An antibody that binds a helical surface where acidic side chains sit among alanines and larger nonpolar groups has to cover the greasy parts without stranding a charge away from water. The site on this CBS domain-containing protein from Aeribacillus posed that problem.

Target: MKKVKEIMSTNCIFCTPLENVFEAAVKMKESNADAVLIVENDQLAGIITDRDLVTKGIAEKRPGSTKITDVMNGDVVTITPDASAEDAAEMLAAHHIHHLPVVEDGKVVGIITERCFT

Starting antibody Fv: VH: EVQLVQSGAEVKKPGASVKVSCKASGYTFTNPIDHWVRQAPGQGLEWIGGIIVRFSVPKYRQKFQGRVTMTADTSTSTVYMELSSLRSEDTAVYYCARQIFEKGRQSPSRYLDVWGQGTLVTVSS VL: DVQVTQSPSSLSASVGDRVTITCRSSQSLLNKHGINYLSWYLHKPGKAPQLLIYEASNRASGVPDRFSGSGSGTDFTLTISSLQPEDFATYYCMQGLSRPFTFGQGTKVEIK

Structure prediction before any mutation:
């Protein structure tokens, strides 16, 4: 039985709360990524997906200068690197999410996505 | 209201296999986790295994490892349990049950709120 | 594997009696976020099991007030404050802390 740390991706893309929606979108574009993690003082503050940019940004007529914290999901469920891969799959399914940050002592160390289970 | 509807009773000979279906009706869950529980005559409830349907990730109780297979068909909202190399002690009522979730909680819910009606499997020579 | 053991295995009671069933776990069912992974089920022959109590103390939807759960860690109790005719059944606790999930052996509540 594999652990989260054995299957997680460590290629995480970050913004701070002081950045805007345009800057998050640019980072997604340049890194070919569909999500960005928001970190303040080495602590996970939220997550924003490309779908959030569409549904909470563009669809709400918000400009690219909109604060990232106005669009992000701040109620982020997480998992530890020592948890089982089965626990990670359960969390993704239970919360209807596609991105599960891996956190150790408050610090982001990875991310679990669909691809981790192939 | 969500219901789990199971396939009908089966009579099998020792050494055969049985495949029991469990279909969700009235509402389709997008990320179900389904469990199978049985009760042999005069015995208590016994957890057999479960499957995280979205990822096809099963977990089985050790005593059934190698004889049980759980699969899902998301297009029909149906989960299957197949038990092979049947023995007379496998005679039981087999229930499917669904693990219910409360979204947003850091700790997932781990209890079985919705149950199927049960499927009697009789193994006799 | 986590083991759970119920007490008593059976009991006889009259309508109106207070009934207490205990469940003891081989290890703590309390996680780091304060959730006790213990649930209680009612089972009658020919019927599907029915969830009564989840996370040690929460009544499931539609479950009468006479049913209550208490306890934390390793020791848990199901109480029926005033037994009714429909309450004669077998009761099971189940731990959900870790897979495999495990049930207690059951407590049969019979009419005296």
């Amino acid at each position: 039985m594999k652990k989260v740390k054995e299957i997680m991706s460590t290629n995480c893309i970050f913004c701070t709360p002081l950045e805007n929606v345009f800057e998050a979108a640019v980072k997604m574009k340049e890194s070919n990524a569909d999500a960005v993690l928001i970190v303040e003082n080495d602590q996970l503050a939220g997550i924003i997906t490309d779908r959030d940019l569409v549904t909470k940004g563009i669809a709400e007529k918000r400009p690219g200068s909109t604060k990232i914290t106005d669009v992000m999901n701040g109620d982020v469920v997480t998992i530890t690197p020592d948890a089982s891969a089965e626990d990670a799959a359960e969390m993704l399914a239970a919360h209807h999410i596609h991105h599960l940050p891996v956190v150790e002592d408050g610090k982001v160390v990875g991310i679990i996505t669909e691809r981790c289970f192939t | 209201e969500v219901q789990l509807v199971q396939s009908g009773a089966e009579v099998k000979k020792p050494g055969a296999s049985v495949k029991v279906s469990c279909k969700a009706s009235g509402y389709t869950f997008t990320n179900p986790i389904d469990h199978w529980v049985r009760q042999a005559p005069g015995q208590g409830l016994e957890w057999i295994g479960g499957i995280i349907v979205r990822f096809s990730v099963p977990k089985y109780r050790q005593k059934f490892q190698g004889r049980v297979t759980m699969t899902a068909d998301t297009s029909t909202s149906t989960v299957y349990m197949e038990l092979s190399s049947l023995r007379s002690e496998d005679t039981a009522v087999y229930y499917c049950a669904r693990q219910i979730f409360e979204k947003g909680r850091q700790s997932p819910s781990r209890y079985l709120d919705v149950w199927g009606q049960g499927t009697l499997v009789t193994v006799s020579s | 594997d986590v083991q759970v053991t119920q007490s008593p295995s059976s009991l006889s009671a009259s309508v109106g009696d207070r009934v207490t069933i205990t469940c003891r776990s081989s290890q703590s069912l309390l996680n780091k976020h304060g959730i006790n992974y213990l649930s209680w089920y009612l089972h009658k022959p020919g019927k599907a099991p029915q969830l009564l109590i989840y996370e040690a103390s929460n009544r499931a939807s539609g479950v009468p007030d006479r049913f209550s759960g208490s306890g934390s860690g390793t020791d848990f109790t199901l109480t029926i404050s005033s037994l009714q005719p429909e309450d004669f059944a077998t009761y099971y606790c189940m731990q959900g802390l870790s897979r495999p999930f495990t049930f207690g052996q059951g407590t049969k509540v019979e009419i005296k």

All structures and binding outcomes here were computed, not measured. Numbering runs sequentially along each chain, and antibody residues are marked VH or VL.

Round 1 made VH F55N, in CDR-H2, and in predicted binding it was a large step backward from the start. The phenylalanine had rested against target A89, L92, E114 and F117, whereas the asparagine variant could not be placed reliably. A short polar amide is probably a poor cover for that mostly nonpolar patch. The start remained the working design.

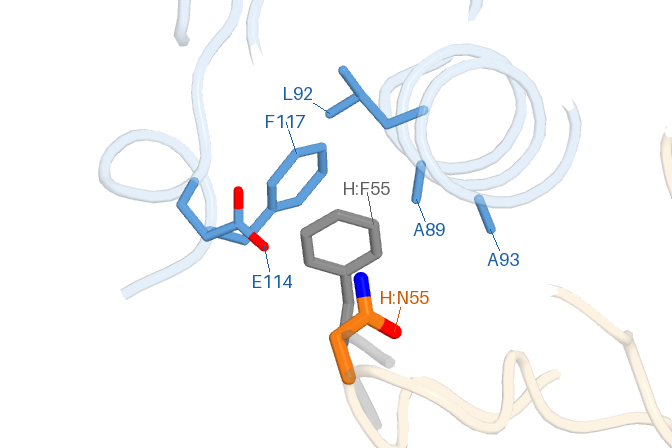
VH F55N overlaid on the earlier pose near target A89, L92, E114 and F117, with the old side chain gray, the new one orange and target residues blue. Here and below, any dashes link polar atoms that lie close in one sampled model; only those that persist from model to model count as bonds in the text.

By the model's reckoning, VH P108L in round 2 bound about as well as the working design. Leucine lay against target E90 and M91 just as proline had, suggesting that this CDR-H3 contact did not depend on proline's ring. Like other ties, it was not carried forward.

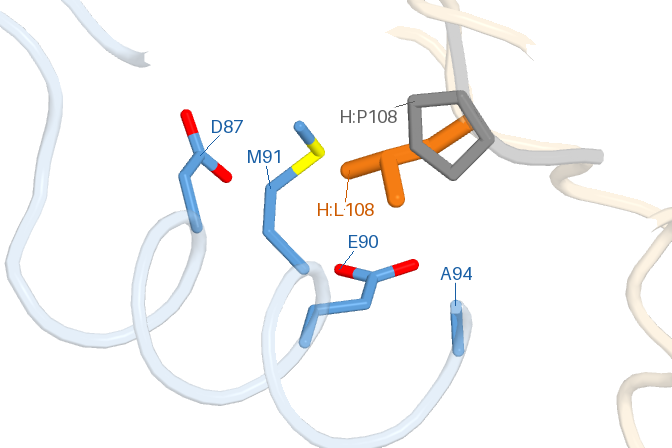
VH P108L beside target E90 and M91.

When VH N31H was modeled in round 3, the complex was essentially unaffected. The CDR-H1 asparagine had touched target A93 and H96, while histidine found no lasting partner, so those contacts apparently contributed little.

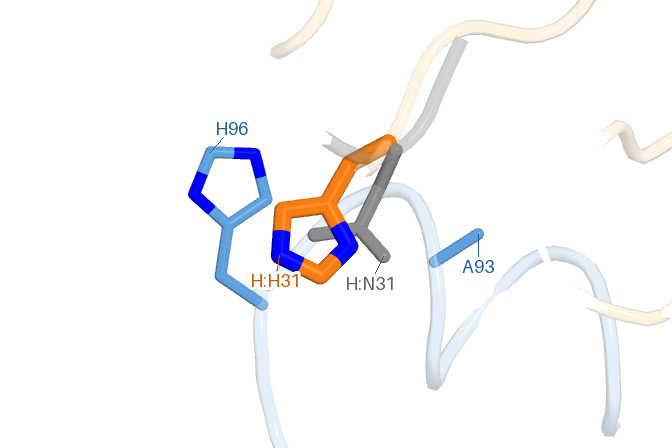
VH N31H near target A93 and H96.

Round 4, VH F55M, was neither a gain nor a loss in predicted binding. Methionine kept the contacts with target A89, L92, E114 and F117, while VH V57 reached target F117 and VH R54 lost its hydrogen bond to target H98. A flexible nonpolar chain seemed able to stand in for the ring.

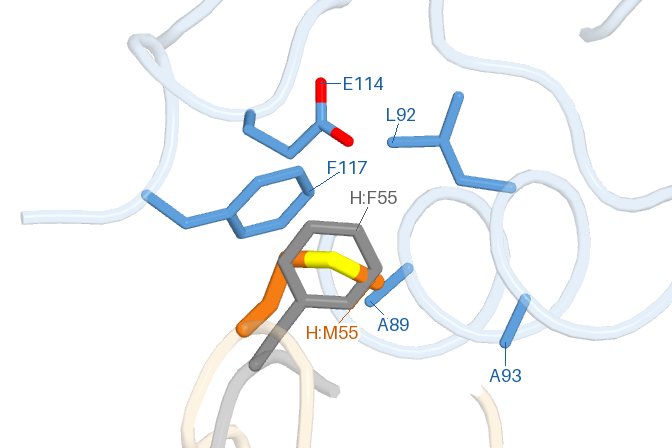
VH F55M among target A89, L92, E114 and F117.

The VH V57H variant of round 5 was computed to be about as good a binder as the working design. Valine in this CDR-H2 position had only grazed target E86 and A89. Histidine settled against E86, but the closer contact brought no evident benefit.

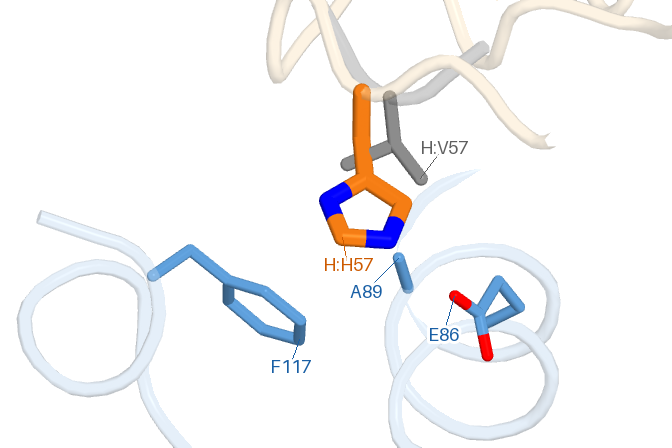
VH V57H with target E86, A89 and F117.

Modeling VL K32I in round 6 destabilized the complex. The CDR-L1 lysine had merely brushed target T80, and with isoleucine the antibody's placement became uncertain. So faint an original contact does not explain the loss.

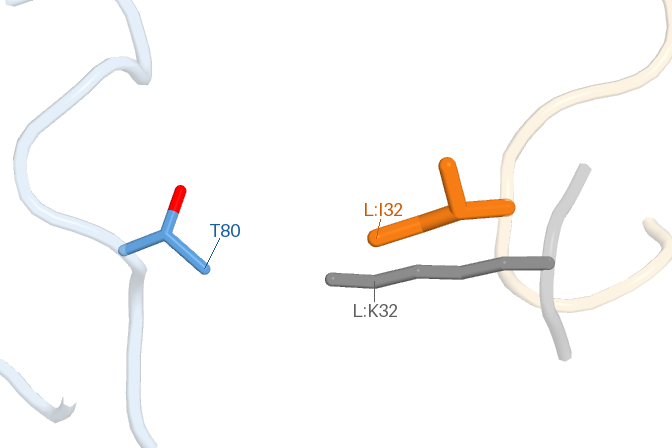
VL K32I near target T80.

In round 7, VH N31Y left predicted binding about where it was. Tyrosine kept the contact with target A93 but not with H96, which VH K103 picked up. The larger side chain appeared to redistribute contacts without adding much.

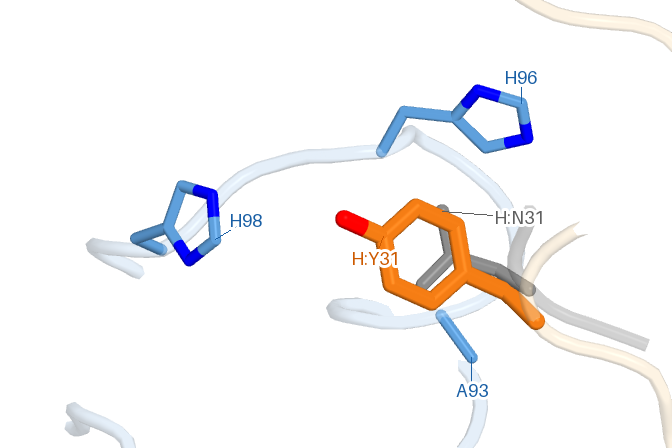
VH N31Y beside target A93, H96 and H98.

The model judged VH R54H, in round 8, a weaker binder than the working design. From CDR-H2, arginine had leaned on target L92, hydrogen-bonded to H98 and the backbone of L92 and I97, and formed a salt bridge with E114. Histidine hardly reached E114, and a new contact between VH I52 and target E86 did not compensate. Being shorter and usually neutral, histidine presumably could not reproduce arginine's spread of hydrogen bonds.

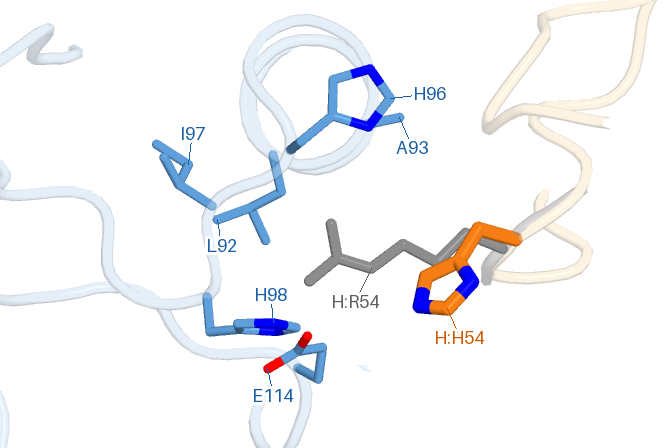
VH R54H with target L92, I97, H98 and E114.

With VH F55L in round 9, the modeled complex was about as stable as before. Leucine met the same target residues as phenylalanine, while VH V57 gained contact with target F117 and VH R54 stopped pressing against target L92. As with methionine, nonpolar bulk seemed to suffice without aromaticity.

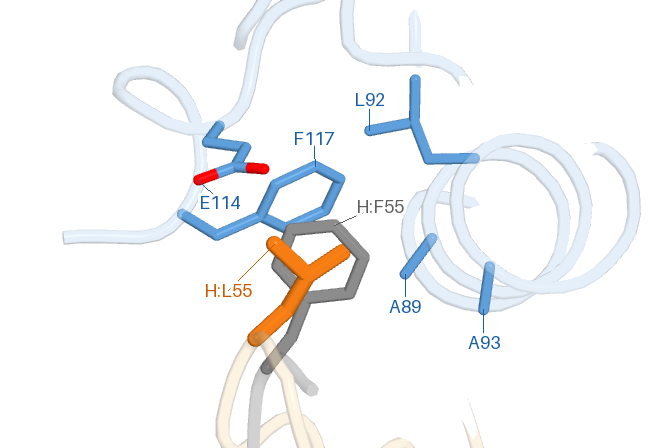
VH F55L among target A89, L92, E114 and F117.

Round 10, VH F55G, was a major setback for predicted binding. No dependable arrangement of the complex emerged. Glycine offers no side chain to cover target L92 and F117, and it may also have loosened the loop.

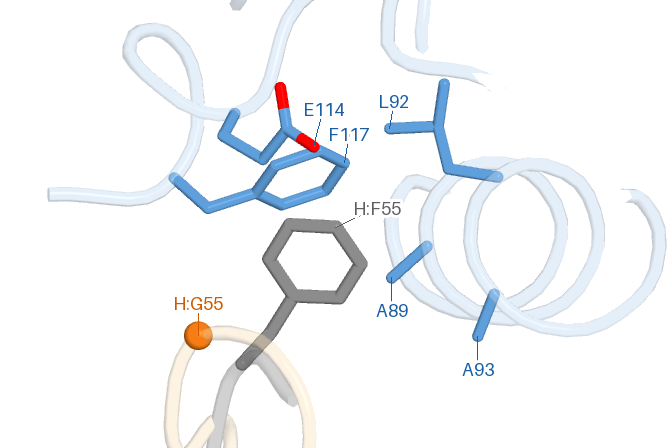
VH F55G near target A89, L92, E114 and F117.

In round 11, the model rated VH K103Y roughly level with the working design. The CDR-H3 lysine had skimmed target A94 and H95, whereas tyrosine lay against H96. VH N31 also gained a hydrogen bond to the target A93 backbone, and VH I52 met target E86. Added contacts need not mean a better design.

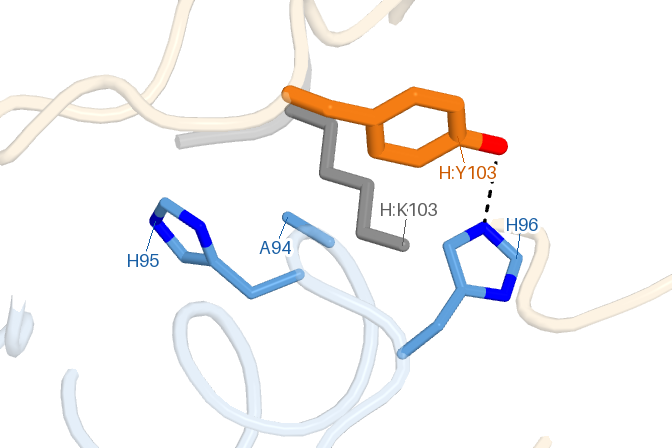
VH K103Y beside target A94, H95 and H96.

When VL K32N was modeled in round 12, stability hardly changed. Asparagine gave up the marginal contact with target T80, and VH Q106 gained one with target V77. The lysine thus seemed dispensable, hinting that the earlier loss here arose from something particular to isoleucine.

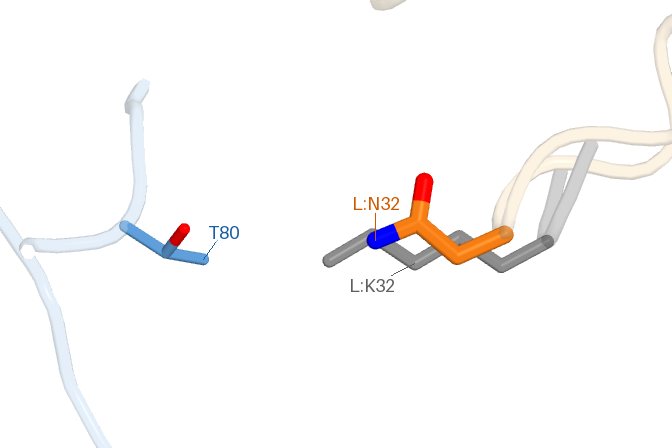
VL K32N near target T80.

Round 13, VH F55R, was a large step backward in predicted binding. In place of phenylalanine's fit against the helical surface, there was no trustworthy binding geometry. Arginine has ample bulk, but burying its charge beside target L92 and F117 was probably costly, even with E114 nearby.

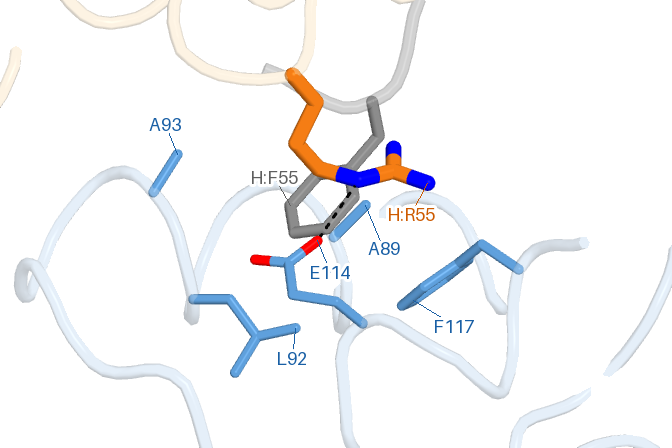
VH F55R with target A89, L92, E114 and F117.

By the model's reckoning, VH Q106K in round 14 was a far stronger binder than the working design. The CDR-H3 glutamine had hydrogen-bonded to the backbone of target T78. Lysine instead formed a salt bridge with target D75, while its own backbone hydrogen-bonded to target H95. Elsewhere, VH V57 gained contact with target F117, and VH F101 with target E90 and A93. Pairing a long, positive side chain with the acidic loop residue plausibly anchored CDR-H3 and helped its neighbors settle. This variant became the working design.

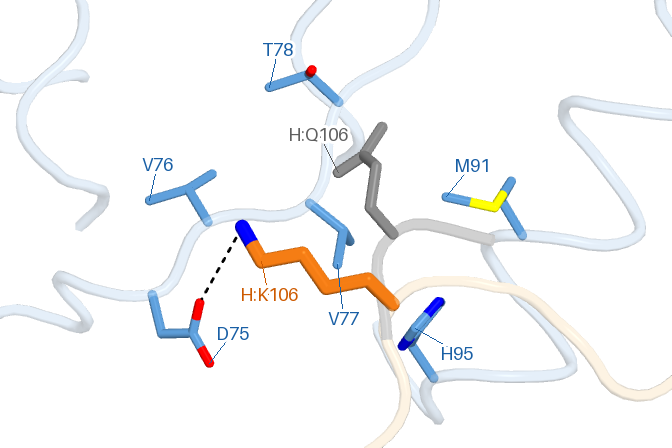
VH Q106K near target D75, T78 and H95.

Adding VH F55K to that design in round 15 greatly destabilized the modeled complex. Phenylalanine had still covered its patch around target L92 and F117, but the lysine variant could not be positioned with confidence. As with arginine, charge seemed ill suited there, and phenylalanine stayed.

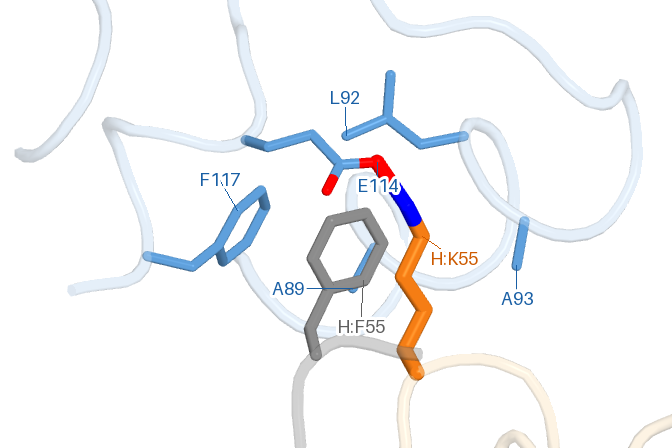
VH F55K among target A89, L92, E114 and F117.

Round 16, VH I52V, was an improvement over the working design in predicted binding. Isoleucine in CDR-H2 had touched target E86, A89 and E90, while valine, one carbon smaller, touched only A89. VH V57 gained contact with target E86, and VH R54 no longer rested on target L92. The trim may have eased crowding beside the glutamates, though the contacts alone do not establish why it helped. The substitution was kept.

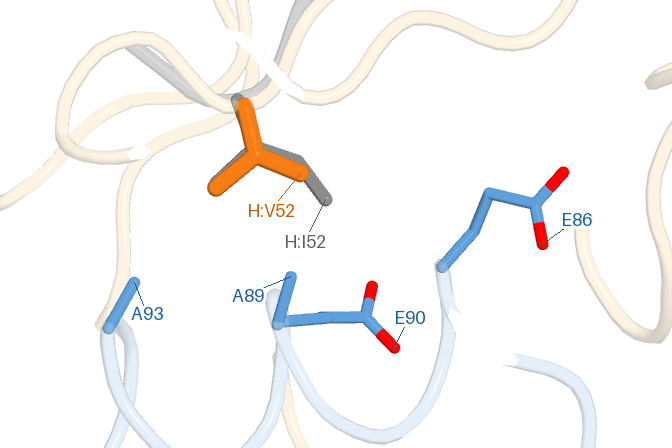
VH I52V beside target E86, A89 and E90.

The best design overall was VH I52V/Q106K, predicted to bind far better than the start, with a confidently modeled interface.

Its sequence: VH: EVQLVQSGAEVKKPGASVKVSCKASGYTFTNPIDHWVRQAPGQGLEWIGGIVVRFSVPKYRQKFQGRVTMTADTSTSTVYMELSSLRSEDTAVYYCARQIFEKGRKSPSRYLDVWGQGTLVTVSS VL: DVQVTQSPSSLSASVGDRVTITCRSSQSLLNKHGINYLSWYLHKPGKAPQLLIYEASNRASGVPDRFSGSGSGTDFTLTISSLQPEDFATYYCMQGLSRPFTFGQGTKVEIK

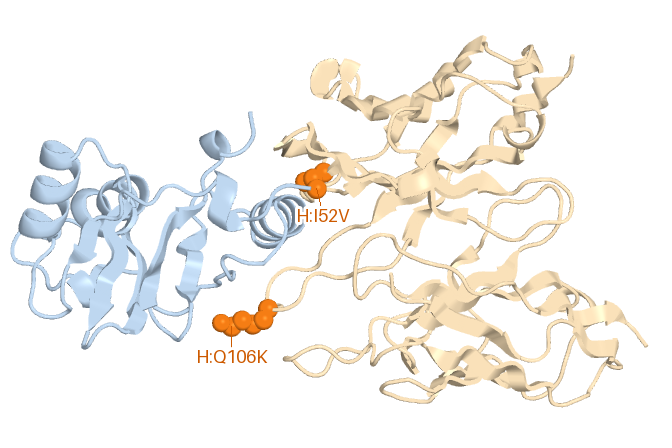
The whole final complex, with the target pale blue, the antibody pale orange and the VH I52V/Q106K side chains as orange spheres.

Taken together, the predictions favored a nonpolar anchor accompanied by well-placed positive charges. VH 55 needed a sizable hydrophobic side chain against target A89, L92 and F117, with phenylalanine, methionine and leucine serving about equally. Arginine was preferred over histidine at VH 54, where it retained hydrogen bonds to target H98 and the L92 and I97 backbone, although its E114 salt bridge was absent from the final model. Lysine was favored at VH 106, facing target D75, and valine over isoleucine at VH 52. VH K59, VH R110 and VL R99 paired with the acidic cluster of target E86, D87 and E90, but were never varied. The substitutions tried at VH 31, 57, 103 and 108 made little difference. The predictions argued against isoleucine at VL 32 and, most strongly, against glycine, asparagine or a positive charge at VH 55.